# A minibinder and its contacts with VF530

The target is the DNA-binding protein VF530 from Pseudoalteromonas.

Target sequence: MNNKELYASNPLTGVKLEQVVIELVDQYGWEILHAYLQLNCLKTNPSIESTVKFLKKTVWAQEKVENFYLYRLKNLPKPDDVQYELPPRDRIIPEGQVPGTPCELSFTDAKRIQAKKAAKDRARTRKQRSTPQNPWGN

Starting binder sequence: SLSGLSKEEQQKILRARRRFLVDLLKKYQFKEGGEYEREKKAIIRAIRAIRIQIRNLEDKYFN

Every structure here is a computer model, and every effect on binding is predicted from those models rather than measured.

## The two ends of helix 1

The first step, K26V in the binder's helix 1, is predicted to leave binding about the same. The lysine lies against target Y7 and forms a salt bridge with target D90, whereas valine only grazes target L6 and Y7. Binder Q29 also loses its hydrogen bond to target Y7. These polar contacts seem to add little, and the starting design remains the running best.

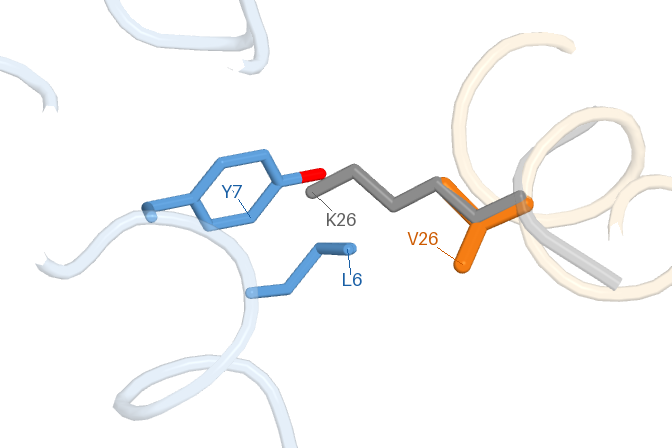
K26V beside target L6 and Y7, with the old binder laid onto the new pose, the old side chain gray, the new one orange and target residues blue. These views use one predicted model apiece and draw its polar contacts as dashes; the text goes by what most predictions agree on, which may be fewer bonds.

K7P, near the start of helix 1, is predicted to stabilize the complex. Neither lysine nor proline makes lasting contact with the target, and binder Q29 loses its hydrogen bond to target Y7, so the contacts do not explain the gain. Proline often suits the first turn of a helix, where its rigid ring restrains the backbone, and it may act that way here. K7P joins the running best.

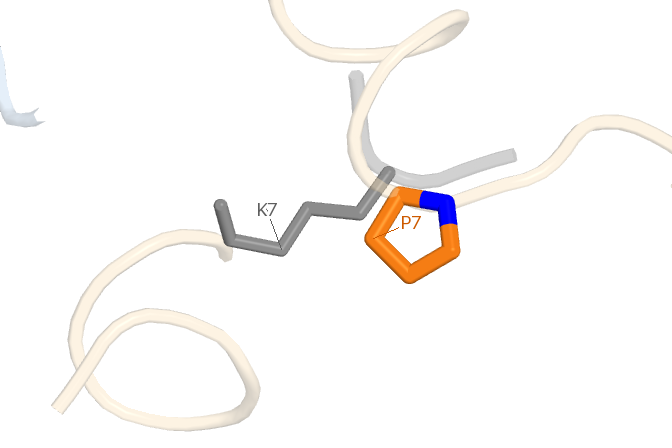
K7P on the binder, with no target residue near enough to be drawn.

## The helix faces that meet the target

I44A, in helix 2, is predicted to be harmless but brings no gain, so isoleucine stays. The isoleucine touches target V82 and E85, while the smaller alanine reaches only E85. Binder L25 now meets target V82 and binder Q29 meets target I92, which may make up for the surface removed.

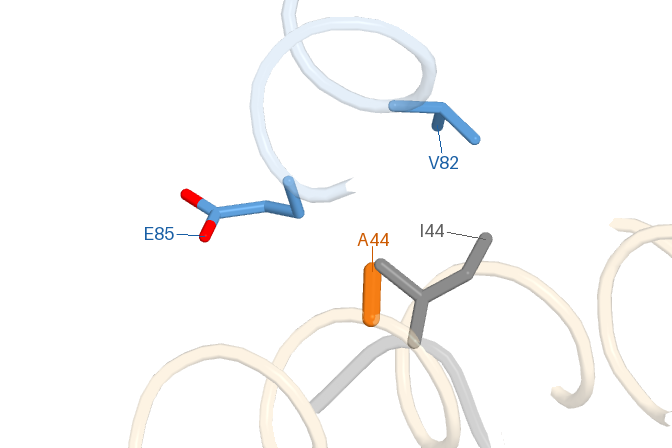
I44A beside target V82 and E85.

With R55V, farther along helix 2, the binder is predicted to bind more weakly, and the mutation is dropped. Both side chains rest against target W60, so the contacts give no clear reason. Arginine can lay its long chain and flat, charged tip across an aromatic ring, and valine may cover it less well. Valine's branching near the backbone also tends to suit a helix poorly.

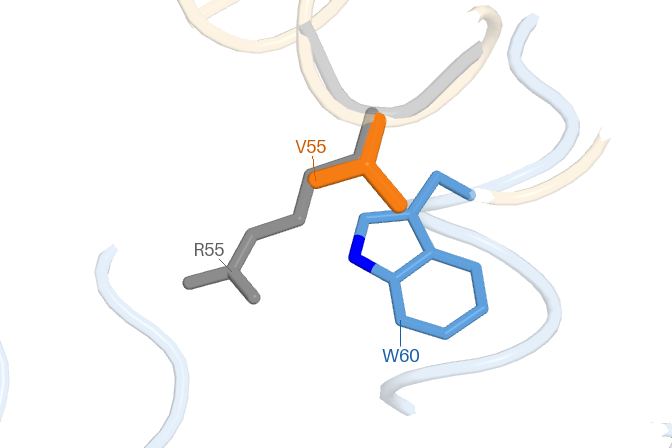
R55V beside target W60, with the old binder laid onto the new pose.

V22R, in helix 1, is predicted to destabilize the complex and is not kept. The valine nestles among target L86, P87 and D90. Arginine still touches P87, and it adds a salt bridge to target E63 and a hydrogen bond to the backbone of target E85. But the binder moves, and its Q11, R15 and R18 lose their respective contacts with target K57, V59 and E63. The long side chain appears to win new partners by displacing established ones.

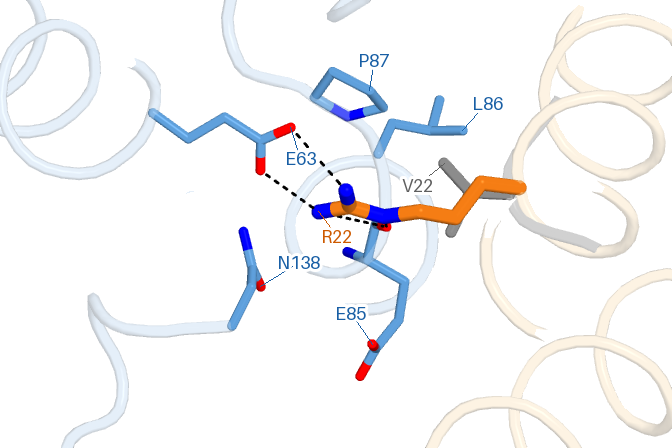
V22R among target E63, E85, L86 and P87, with the old binder laid onto the new pose.

The next step, R15L in helix 1, comes out ahead in the prediction. Arginine and leucine both lie against target V59, but leucine offers that nonpolar side chain a partner with no charge to keep solvated, a plausible source of the gain. Farther along the helix, binder L25 meets target V82, and binder Q29 hydrogen-bonds to target Q83. Binder K26 trades its packing against target Y7 and D90 for L86, and binder V22 also parts from D90. The running best now carries K7P/R15L.

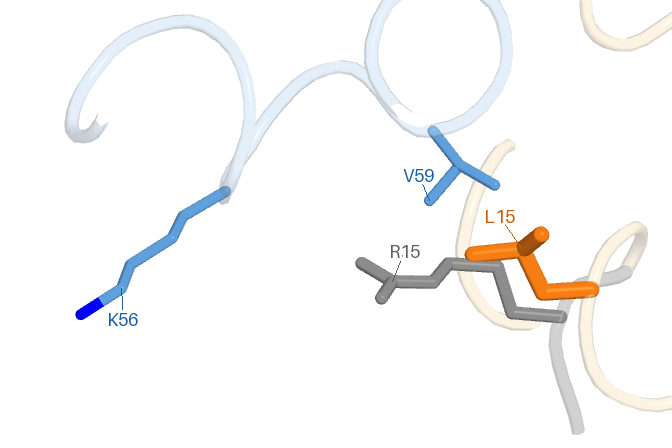
R15L beside target K56 and V59.

## Polar contacts from target K57 to D90

E58S, near the end of helix 2, is expected to hurt badly and is discarded. The binder's glutamate lies along target T58, V59 and W60 and hydrogen-bonds to the backbone of V59 and W60. Serine keeps only a contact with W60, probably because it is too short to reach those backbone groups. Elsewhere, binder L25 comes away from target V82 and L86, and new contacts from binder V22 and K26 to target D90 do not make up the difference.

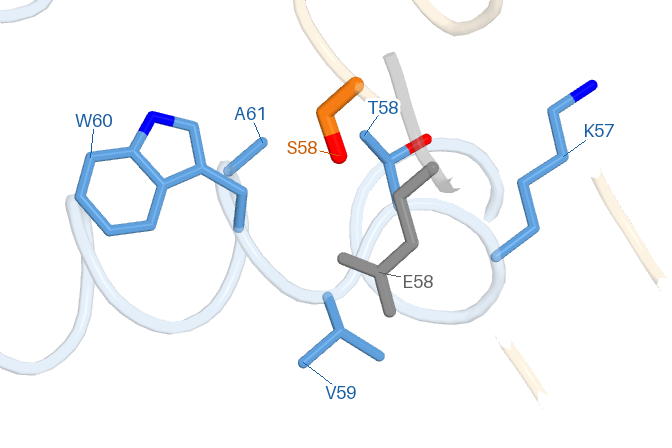
E58S beside target K57, T58, V59, W60 and A61.

R19V, in helix 1, comes out level with the running best in the prediction, so arginine is retained. Its salt bridge to target D90 disappears, and valine finds no regular partner. Binder K26 moves from target L86 to D90, and binder I44 gains a contact with target V82. These adjustments may compensate, or the bridge may be worth little because water competes for both charges.

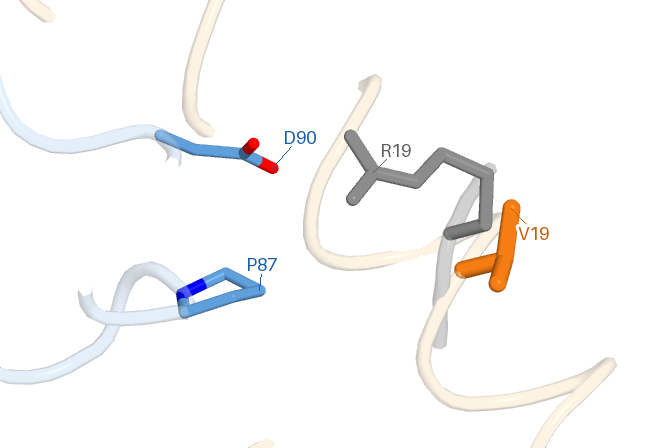
R19V beside target P87 and D90.

E58L is predicted to be harmful, and the running best keeps its glutamate. Leucine touches target W60, but its side chain cannot hydrogen-bond to the target backbone. The binder settles differently, and its Q11 loses the bond to the backbone of target K57. The penalty is smaller than with serine, perhaps because leucine supplies more nonpolar surface, yet both results suggest that this site needs reach and a hydrogen-bond acceptor together.

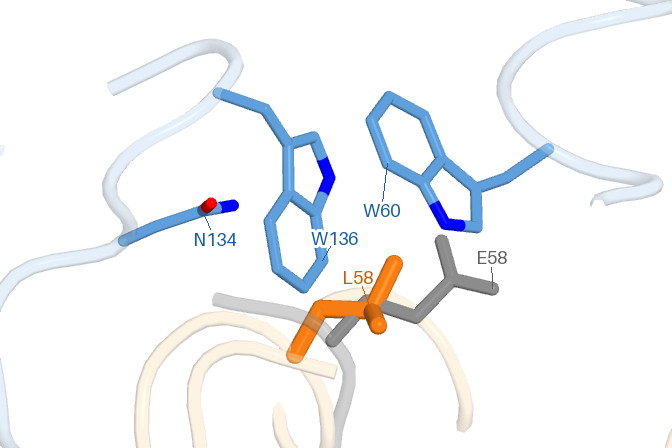
E58L near target W60, N134 and W136, with the old binder laid onto the new pose.

With Q11A, in helix 1, the binder is predicted to bind far more weakly, so glutamine stays. Its amide hydrogen-bonds to the backbone of target K57, while alanine has no persistent contact, and the binder changes position. A bond to backbone demands fairly exact geometry, and this one may help hold helix 1 in register.

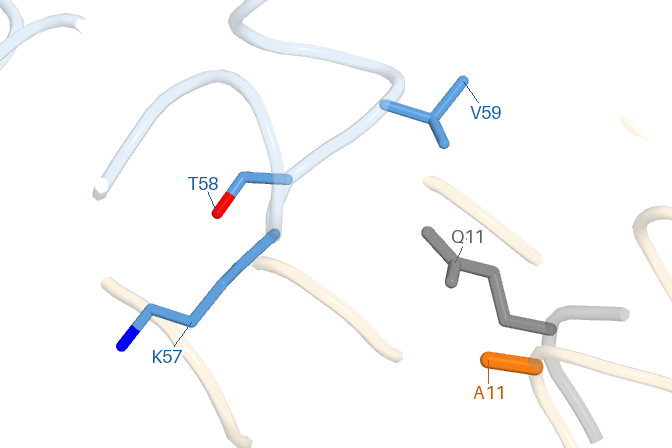
Q11A beside target K57, T58 and V59.

The helix 2 pair R48Y/E58W comes out far behind in the prediction and is set aside. Tyrosine keeps the arginine's contact with target E85 but not its salt bridge. Tryptophan spreads across target L39, F54, T58, W60 and A61, yet lacks the glutamate's bonds to the backbone, and the binder is repositioned. The two effects cannot be separated, but the broader packing apparently fails to replace the lost polar interactions.

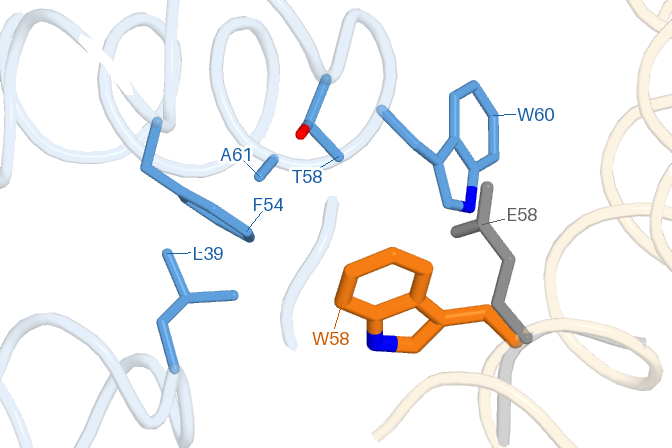
E58W among target L39, F54, T58, W60 and A61, with the old binder laid onto the new pose.

R18I, in helix 1, is predicted to destabilize the complex greatly and is not carried forward. The arginine forms a salt bridge with target E63, whereas isoleucine merely brushes target P87. Binder R51 pairs with E63 in its place, and binder Q29 loses its hydrogen bond to target Q83. The contrast with R19V suggests that neighboring salt bridges can differ widely in value, and that supplying the charge from another position is not enough.

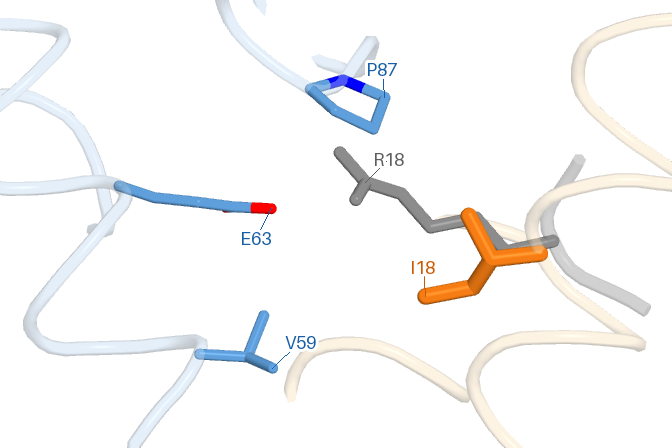
R18I beside target V59, E63 and P87.

R18N/K26V, both in helix 1, is expected to hurt severely, and neither mutation is kept. Asparagine is polar but short and uncharged, and it loses the bridge to target E63 without finding another partner. Valine touches target L86 as the lysine does. Binder R51 again turns to E63, this time abandoning its bridge to target E85. Position 18 is the likelier cause, since K26V alone makes little difference, although that comparison uses the starting design.

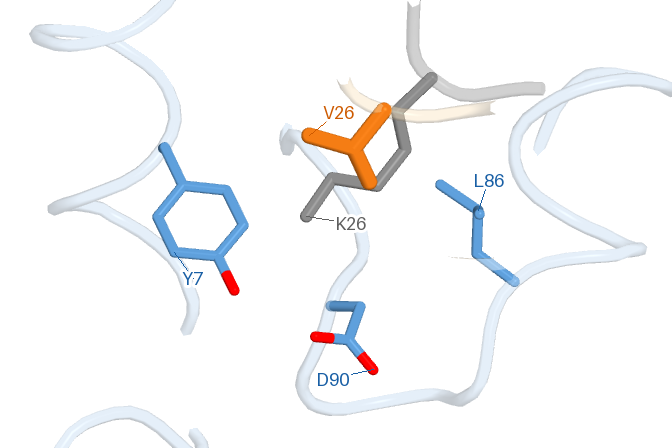
K26V, from the R18N/K26V pair, beside target Y7, L86 and D90.

## Around target W60 and the V82 to L86 stretch

D59M, near the end of helix 2, is predicted to be neither helpful nor harmful. The aspartate has no stable contact with the target, and methionine only skims target W60. So light a touch probably buries too little surface to matter, and the running best is unchanged.

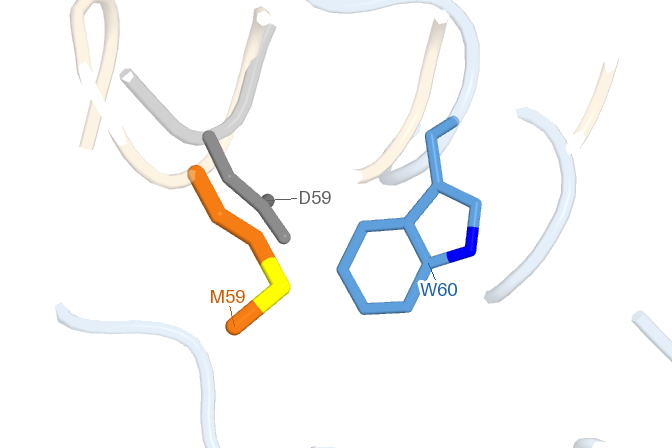
D59M beside target W60.

Q29V/I47R, with a mutation in each helix, is predicted to bind much more weakly and is dropped. Valine gives up the glutamine's hydrogen bond to target Q83 and makes only glancing contact with target V82, Q83 and L86. Where isoleucine hardly reaches target E85, arginine forms a salt bridge with it and bonds to its backbone. Binder R51, however, loses its own bridge to E85. Crowding another positive charge beside binder R48 and R51 may be costly, as may the lost glutamine, and this step cannot distinguish them.

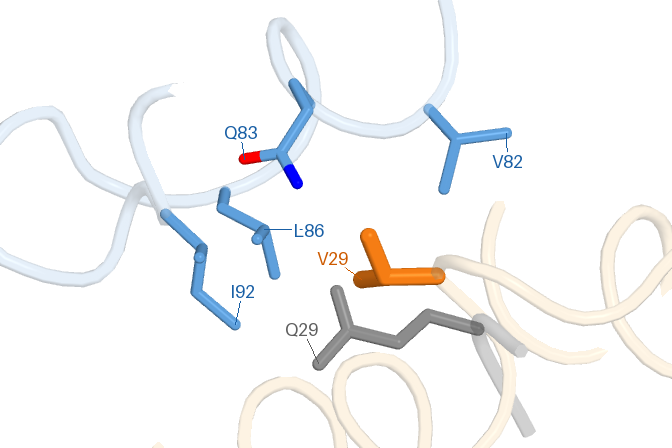
Q29V, from the Q29V/I47R pair, beside target V82, Q83, L86 and I92.

L25Y/D59M, again with a mutation in each helix, is predicted to bind more tightly. Tyrosine covers target V82 and L86 as leucine does, but with a broad ring, and methionine now rests against target W60, which the aspartate does not engage. Binder V22 gains contacts with target L86 and D90, binder K26 leaves L86, and binder Q29 exchanges its bond to target Q83 for contact with target I92. Since D59M alone changes little, the gain probably comes from the tyrosine or from the two acting together. Both enter the running best.

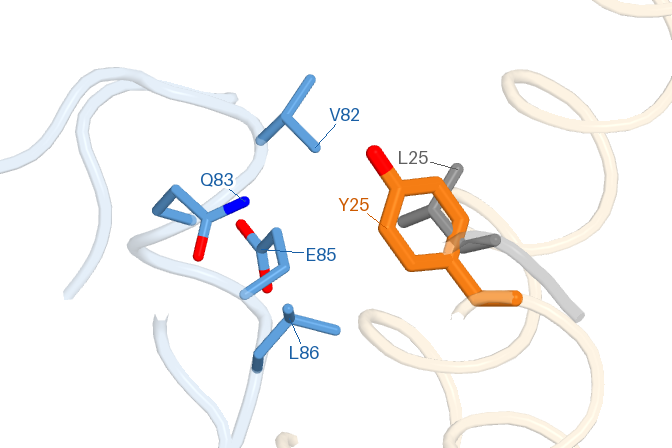
L25Y, from the L25Y/D59M pair, beside target V82, Q83, E85 and L86.

Q11Y/I52R comes out behind in the prediction and is not adopted. In helix 1, tyrosine hydrogen-bonds to the backbone of target V59 instead of K57, while position 52 in helix 2 has no lasting target contact before or after. Binder E58, M59 and F62 lose their packing against target V59, W60 and K57, respectively, and binder D23 comes close to the like charge of target D90. The bulky tyrosine may unsettle its end of the interface, though I52R could also contribute.

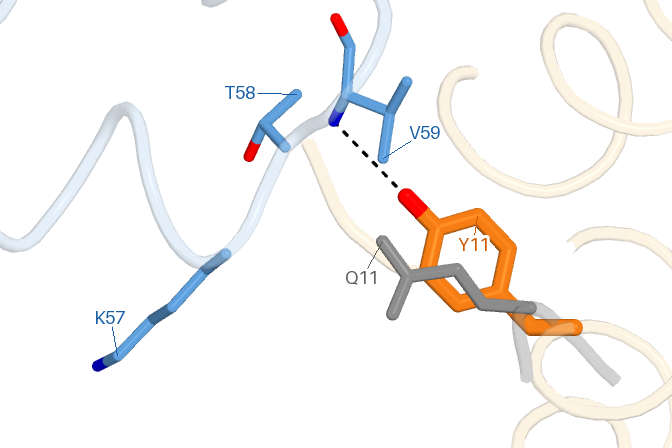
Q11Y, from the Q11Y/I52R pair, beside target K57, T58 and V59.

## The interface as a whole

The best design overall carries K7P/R15L/L25Y/D59M and is predicted to bind far more tightly than the starting design. Its interface is modelled with confidence.

Final binder sequence: SLSGLSPEEQQKILLARRRFLVDLYKKYQFKEGGEYEREKKAIIRAIRAIRIQIRNLEMKYFN

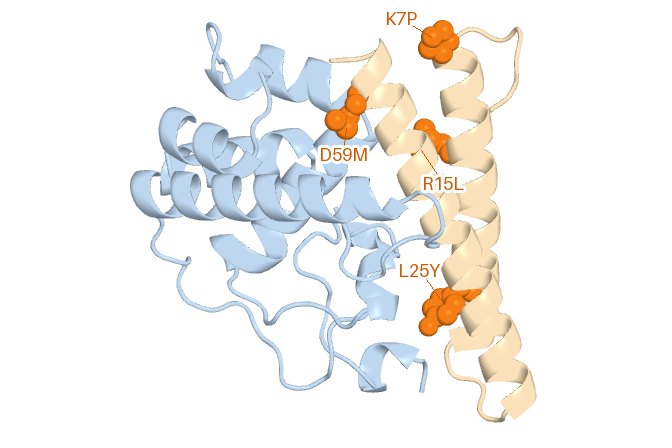
The whole final complex, with the target pale blue, the binder pale orange and the side chains that differ from the start as orange spheres.

The predictions favor a binder anchored by well-placed polar side chains. Glutamine at binder position 11 bonds to the backbone of target K57, arginine at 18 pairs with target E63, and glutamate at 58 bonds to the backbone of target V59 and W60. Every variant that replaces one of these falls behind. The charges at binder positions 19 and 26, near target D90, each appear more dispensable.

Around those anchors, the models favor nonpolar packing: leucine at binder position 15 against target V59, a compact valine at 22 against target L86 and P87, and tyrosine at 25 over target V82 and L86, together with methionine at 59 on target W60. They also prefer arginine to valine at binder position 55, and proline to lysine at 7, away from the interface. Binder R48 and R51 supply the partners for target E85, though neither is tested alone.

The predictions argue against shortening the anchors, exchanging them for hydrophobic or aromatic bulk, and adding arginines that compete for glutamates already paired. On this target, a new contact has to be weighed against the contacts it displaces.